An aspartate on one helix of the target faces the binder from between a neighbouring loop and a valine, in a site that mixes acidic and basic side chains with threonines and exposed backbone. The target is a DUF4325 domain-containing protein from Rhodobacterales, possibly one domain of it, and the binder is a helical minibinder of 78 residues. All structures and binding effects here are computed, not measured, and may be mistaken.

Target sequence: MTKIDLVRLTKNKVRMLTGQIRGVESRALYSLDELEASGSPIQICAPESLEAITTSFVQGFLGATVYERGDEAVDALYDFSLLPKTLEDDFRVGIERLKLHSAARRRESP

Starting binder: SAAERKRFLPELSQSFRILRAISRQRIHGSPAARAQLREIRERFRPRLKSPEFIREARAYARKRGFGKPFRELLRLLD

Predicted complex (target, then binder):
């Protein structure tokens, strides 16, 4: 099990993570493509100073997971239990939107 | 719908925490903060015309200590 700490993104000063481009860049910083391919669960934790994670950030951070590996992939690969409930919910809001977008894309593709 | 109600409170909590973070960091003018404020406005503008939504959001804000973010949300939608 690999643990990643969002403190590398916030530097203990930023109170919210935002921006789809920043989400994509952060994905690369943690090498999530490679960690996900390893099959070992990825545990996420965050510094106390982080108060919010925006839906756009989650879309950049986990979009590839949902679109390339499927709607169930986030639950199979990630463990949010170390996060405060508020931040876990922030991830869940973004993930649910990704699943809706993924489902809509499949219905459009005959 | 049940799915929309299930998402409602987490989205409201997220938006209040975003508003509070922007205020605490004093970054209202930044491009990233302005983008988030627009997203919050668009997310809740249709819902805040409902008296039932306003009543539930106020109750939640009072219960969880989001009084100031709730007033900021109302100003944002005005």
């Amino acid at each position: 099990m690999t643990k990643i700490d969002l403190v590398r993104l916030t530097k203990n000063k930023v109170r919210m993570l935002t921006g789809q481009i920043r989400g994509v860049e952060s994905r690369a910083l943690y090498s999530l493509d490679e960690l996900e391919a390893s099959g070992s669960p990825i545990q996420i934790c965050a510094p106390e100073s982080l108060e919010a994670i925006t839906t756009s950030f989650v879309q950049g951070f986990l979009g590839a997971t949902v679109y390339e590996r499927g709607d169930e992939a986030v639950d199979a690969l990630y463990d949010f239990s170390l996060l405060p409930k508020t931040l876990e919910d922030d991830f869940r809001v973004g993930i649910e939107r990704l699943k809706l977008h993924s489902a809509a894309r499949r219905r459009e593709s005959p | 719908s049940a799915a929309e109600r299930k998402r409602f409170l987490p989205e409201l909590s997220q938006s209040f925490r975003i508003l509070r973070a922007i205020s605490r960091q004093r970054i209202h003018g930044s491009p990233a903060a302005r983008a988030q404020l627009r997203e919050i406005r668009e997310r809740f503008r249709p819902r805040l015309k409902s008296p039932e939504f306003i009543r539930e959001a106020r109750a939640y804000a009072r219960k969880r200590g989001f009084g100031k973010p709730f007033r900021e949300l109302l100003r944002l939608l005005d």

The aspartate is target D90. The binder lays its first helix across it and the adjacent loops, while its second helix approaches target T18, T54 and T55. Each step mutates the incumbent, the best design so far, and is compared with it. Residues belong to the binder unless identified as the target's.

The first step combines A to K at position 21 with R to A at position 24, and is predicted to weaken the interaction greatly. In the incumbent's first helix, A21 rests against target R15 and M16, while R24 lies near target R15 and forms a salt bridge with target E51. The variant has no reliable placement. A long, positive lysine may be unwelcome beside the target's arginine, but the loss of R24 could also contribute.

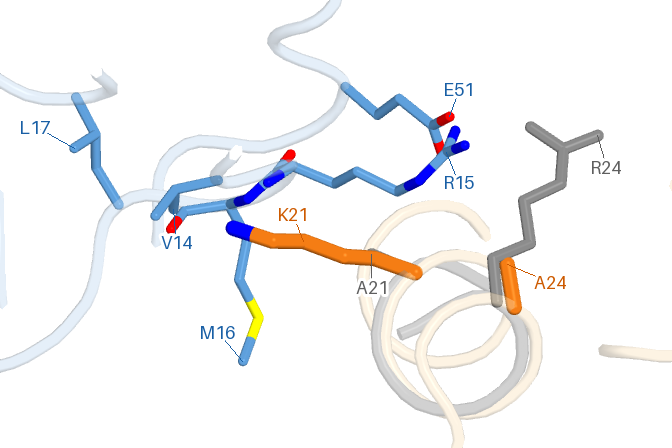
A to K at position 21 and R to A at position 24 near target R15, M16 and E51, with old side chains gray, new ones orange and target residues blue. Only one of the repeated predictions is pictured each time, with dashes for its possible hydrogen bonds; a bond that most other predictions lack is treated as absent in the text.

The variant with E to N at position 11 and R to H at position 17 is expected to lose much of its affinity. E11 touches target V93. R17 does more, bridging to target D90, lying against target T86 and hydrogen bonding to the backbone of target E51. No dependable complex emerges. Histidine, shorter and mostly neutral, seems a poor substitute, although the two mutations are not separated.

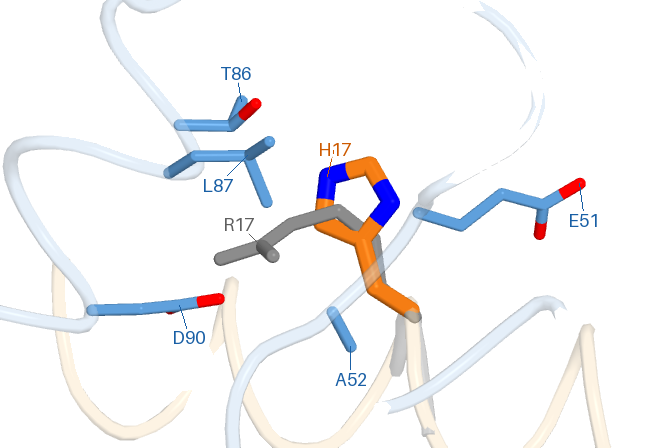
R to H at position 17, with target E51, T86 and D90.

When Q to E at position 36 is modelled, the complex is greatly stabilized. Q36, on the second helix, sits against target T18 and T54 and hydrogen bonds to the former. E36 preserves these contacts and adds hydrogen bonds to target T54 and S56. The two side chains are nearly the same shape, so the gain probably comes from the carboxylate, a strong acceptor well suited to a cluster of hydroxyl groups. This variant becomes the incumbent.

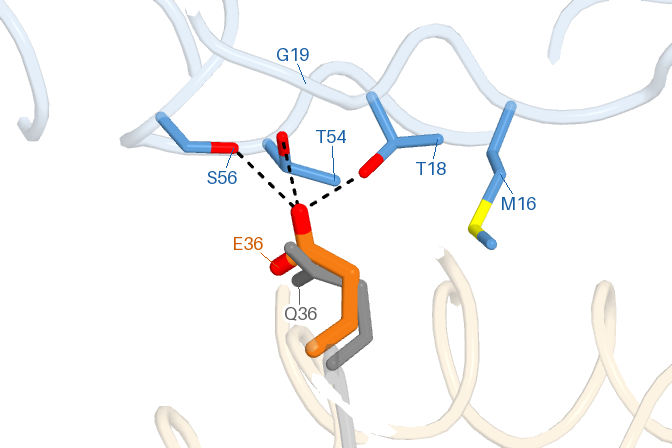
Q to E at position 36, with target T18, T54 and S56.

Under Q to H at position 14, the predicted interface becomes far weaker. Q14 lies against target D90 and hydrogen bonds to the backbone of target I53. H14 touches target T54, T55 and V93 and bonds to target D90, but gives up the backbone bond, and A21 loses its hold on target R15 and M16. The added contacts apparently cannot replace a precisely placed amide.

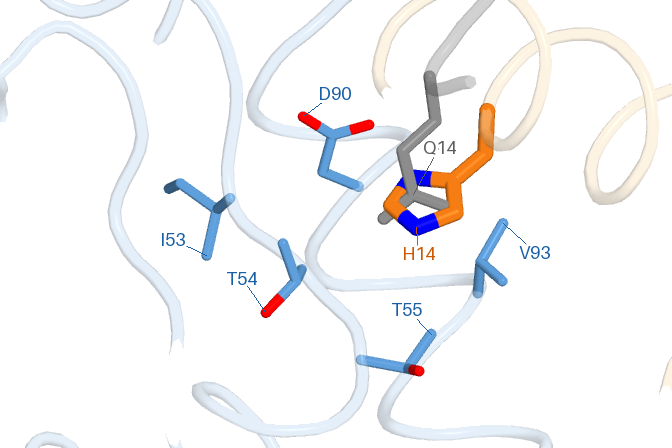
Q to H at position 14, with target I53, T54, T55, D90 and V93.

The next mutation, R to W at position 17, sharply weakens the modelled interaction and leaves the binder without a credible placement. Nothing else changes, so this position is responsible. A rigid, neutral indole cannot reproduce the salt bridge to target D90, and may fit poorly between target E51 and T86.

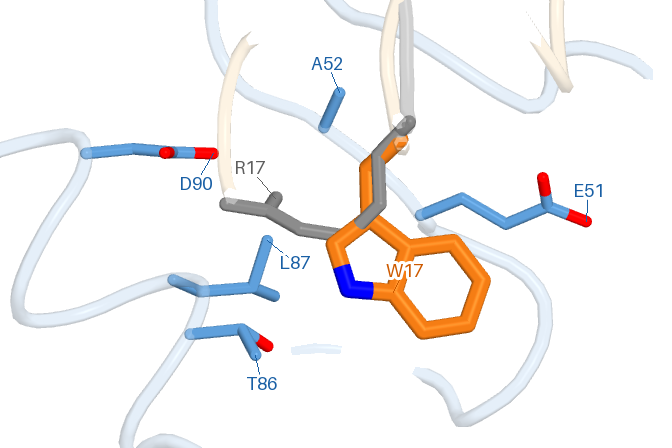
R to W at position 17, with target E51, T86 and D90.

The variant carrying A to V at position 21 and E to R at position 42 is predicted to gain affinity. V21 retains alanine's contacts with target R15 and M16 and also reaches target E51, while I18 now meets target M16. On the second helix, E42 has no persistent partner, and R42 brings a like charge near target R97. Fuller packing by valine is the likelier benefit, though this step alone cannot establish it. Both mutations are carried forward.

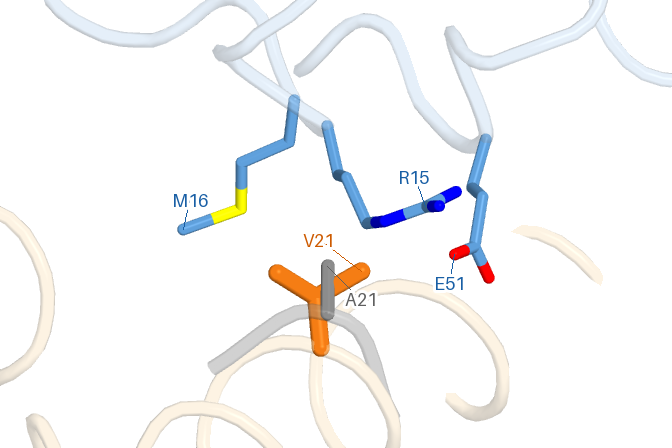
A to V at position 21, with target R15, M16 and E51.

When E to A at position 72 and L to V at position 77 are modelled together, the complex is essentially unaffected. Both lie on the fourth helix and make no lasting contact with the target before or after, which presumably explains the indifference. The incumbent stays.

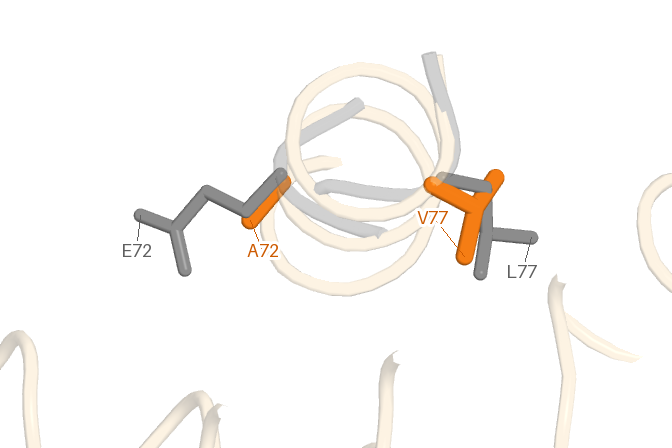
E to A at position 72 and L to V at position 77, with no target residue close enough to draw.

With D to Q at position 78, the computed interface is neither appreciably stronger nor weaker. This terminal residue stays clear of the target in either form, so its charge appears to matter little. The mutation is not retained.

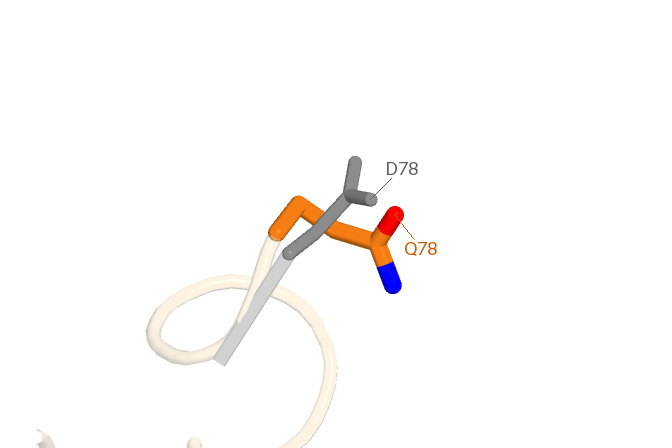
D to Q at position 78, with no target residue close enough to draw.

The pairing of P to A at position 10 with R to E at position 24 strengthens the predicted interaction. R24 by now only grazes target E51, whereas E24 lies against target R15 and forms a salt bridge with it. A10 touches target D89 as proline does, and may favor a more regular first helix. Either mutation could supply the gain, which comes despite K6 nearing target K85 and R20 nearing target R15. The incumbent adopts both.

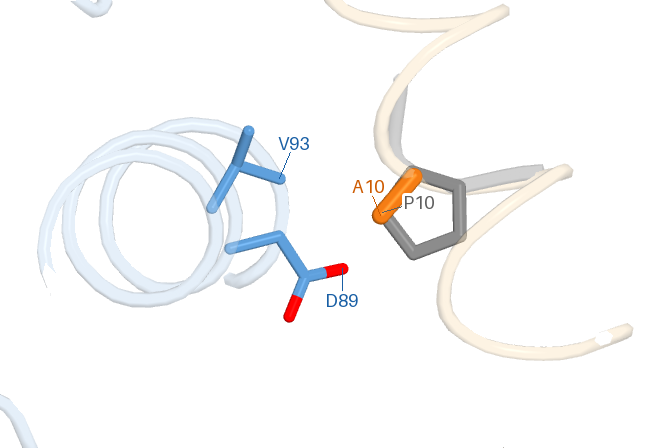
P to A at position 10, with target D89 and V93.

The variant with R to M at position 17 and E to Y at position 36 is expected to lose affinity heavily, and no trustworthy complex is obtained. Methionine is flexible but has no charge for target D90. Tyrosine puts a large ring where the carboxylate bonds to target T18, T54 and S56. Either loss might suffice.

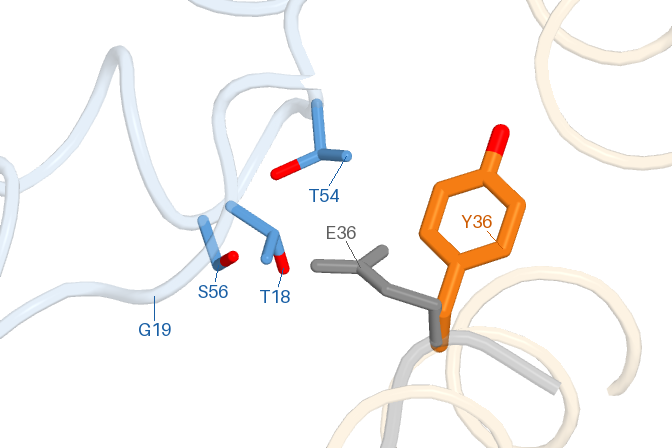
E to Y at position 36, with target T18, T54 and S56.

When I to F at position 18 and Q to Y at position 25 are modelled, the complex is severely destabilized and its arrangement becomes uncertain. I18 nestles against target M16 and T54, while Q25 merely brushes target R15. Crowding by phenylalanine at the more engaged position is plausible, but the tyrosine cannot be excluded.

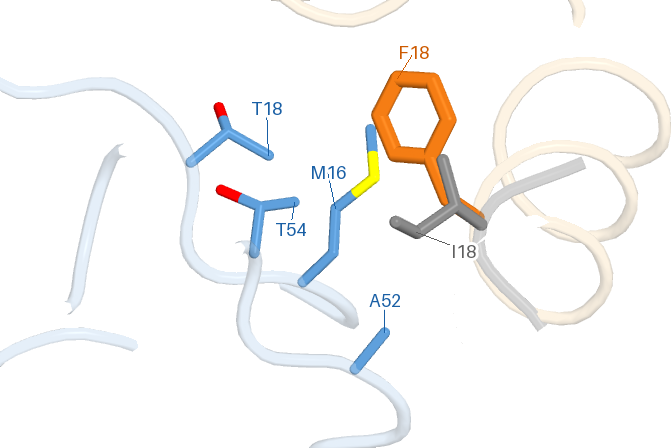
I to F at position 18, with target M16, T18, A52 and T54.

Under A to E at position 10 and Q to R at position 14, the predicted interface becomes much weaker. E10 still touches target D89, but now sets acid against acid. R14 lies against target D90 without forming a salt bridge, and lacks the bond to the backbone of target I53. E11 also leaves target V93, and R43 loses its hydrogen bond to target T55. Repulsion and the missing backbone bond may both contribute.

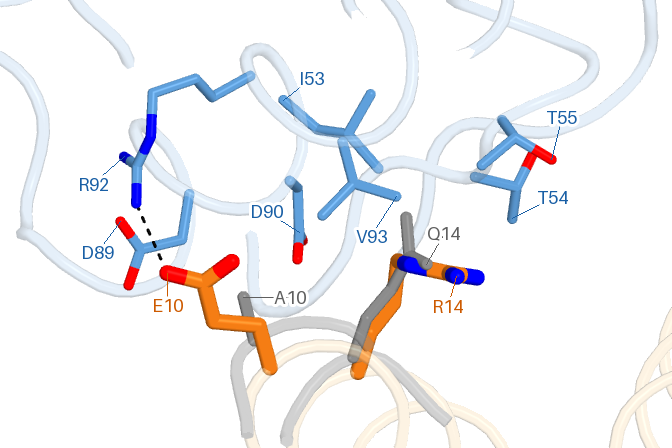
A to E at position 10 and Q to R at position 14, with target I53, D89 and D90.

Combining Q to I at position 14 with E to H at position 36 greatly weakens the modelled interaction, with no convincing placement. The isoleucine side chain cannot hydrogen bond to target I53, and histidine is unlikely to accept bonds from target T18, T54 and S56 as glutamate does. Their shares of the loss are unknown.

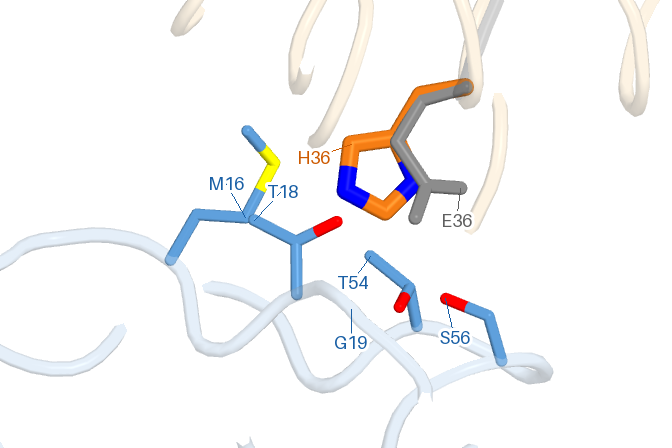
E to H at position 36, with target T18, T54 and S56.

The variant with I to V at position 22 and E to D at position 24 is predicted to keep roughly the incumbent's affinity. Both residues at position 22 only skim target M16, and D24 maintains the packing and salt bridge with target R15. Charge thus seems to matter more than length at position 24. The incumbent is unchanged.

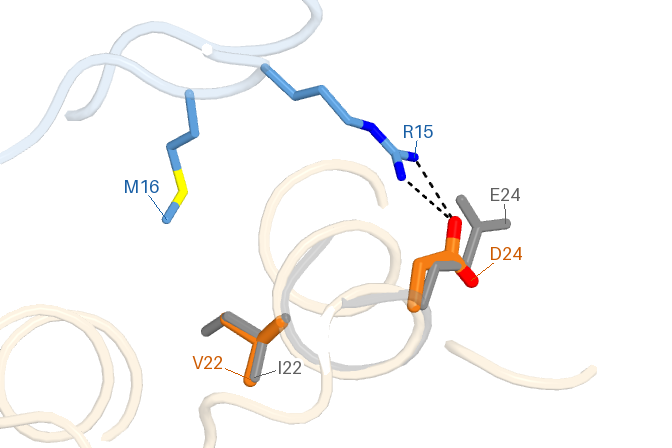
I to V at position 22 and E to D at position 24, with target R15 and M16.

When R to F at position 17 is modelled, the complex is strongly destabilized. The binder shifts, and F17 finds no stable partner in place of target E51, T86 and D90. K6 and A10 also move away from target K85 and D89. The arginine's polar contacts appear to help fix the position of the whole helix.

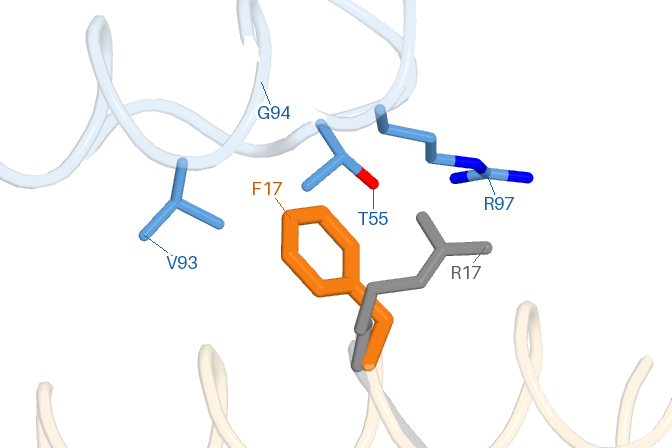
R to F at position 17, with target T55, V93, G94 and R97.

Under V to A at position 21, the computed interface becomes weaker. V21 sits against target R15 and E51, whereas A21 touches target R15 and M16. Q25 gains a bond to the backbone of target R15, but E24 approaches the like charge of target E51 and A10 leaves target D89. This reversal isolates the valine's benefit, which probably comes from filling the space between the two loops. V21 stays.

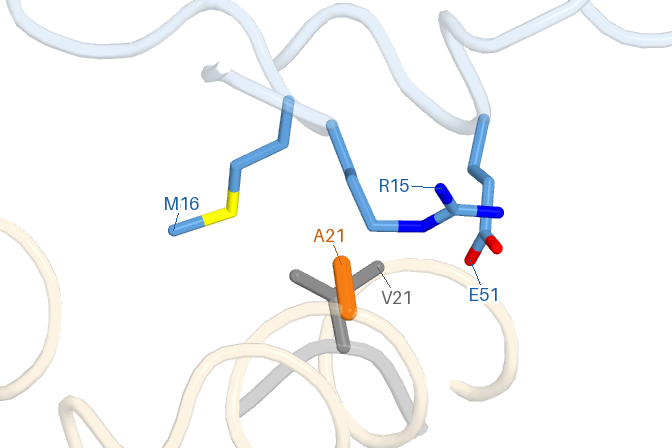
V to A at position 21, with target R15, M16 and E51.

Taken together, R to N at position 20 and A to W at position 32 weaken the predicted interaction. R20 bridges to target E51, despite lying near target R15, while N20 has no lasting contact. On the second helix, A32 scarcely reaches target T18, and W32 lies against both target T18 and R22. A10 again leaves target D89. The new packing may fail to repay the lost salt bridge, though neither mutation is tested alone.

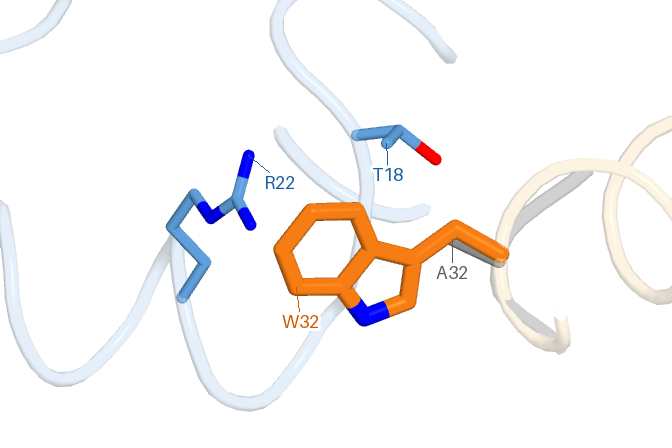
A to W at position 32, with target T18 and R22.

The variant with R to K at position 17 is expected to retain about the same affinity. K17 preserves the salt bridge to target D90 and the bond to the backbone of target E51, adds hydrogen bonding to target T86, and lies against target E51 and A52. Of the replacements tried here, only lysine keeps a flexible, positively charged donor, which suggests that this is the requirement. The incumbent keeps R17.

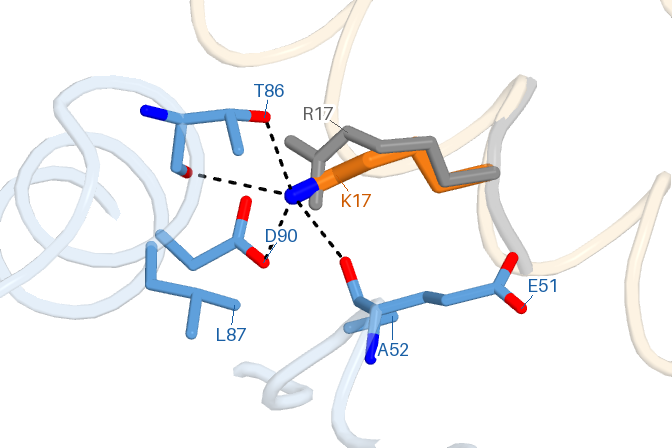
R to K at position 17, with target E51, A52, T86 and D90.

When Q to L at position 14 is modelled, the complex is greatly destabilized and no reliable arrangement is found. Leucine is close to glutamine in size, but offers no hydrogen bond to the backbone of target I53 and presents a nonpolar surface to target D90. As with the other replacements here, the amide seems to be what is missed.

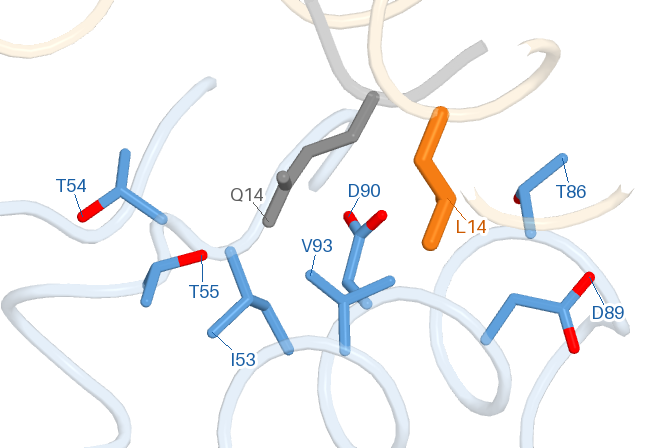
Q to L at position 14, with target I53, T54, T55 and D90.

The best design overall is the incumbent from the ninth step, which differs from the start by A10, V21, E24, E36 and R42. Its interface is modelled with confidence, and its predicted binding is far stronger than that of the starting design.

Final binder: SAAERKRFLAELSQSFRILRVISEQRIHGSPAARAELREIRRRFRPRLKSPEFIREARAYARKRGFGKPFRELLRLLD

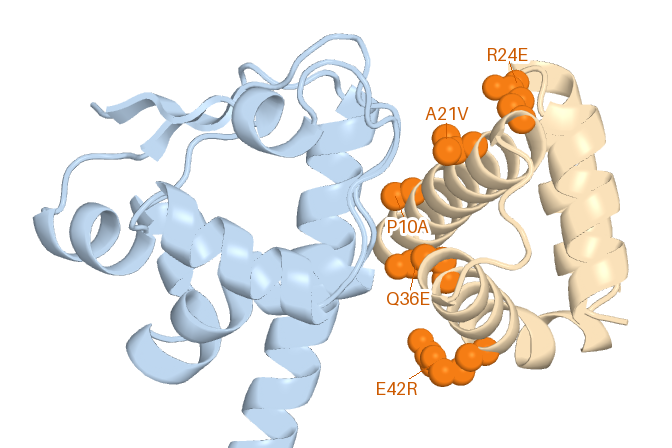
The whole final complex, with the target pale blue, the binder pale orange and the side chains that differ from the start as orange spheres.

The predictions favor a binder with well-placed polar groups at three positions: glutamine at 14 for the backbone of target I53, arginine or lysine at 17 for target D90 and the backbone of target E51, and glutamate at 36 for target T18, T54 and S56. Between the target's loops they prefer valine to alanine at 21. On less direct evidence, they support isoleucine at 18 against target M16 and T54, arginine at 20 for target E51, and either acid at 24 for target R15.

They disfavor replacing the glutamine at 14 or putting neutral residues at 17. Paired mutations also counsel caution with rings at 18 or 36, lysine at 21, and an acid at 10 beside target D89. The changes tried near the binder's C terminus make little predicted difference, and extra contact at the interface does not appear to compensate for a lost backbone hydrogen bond or salt bridge.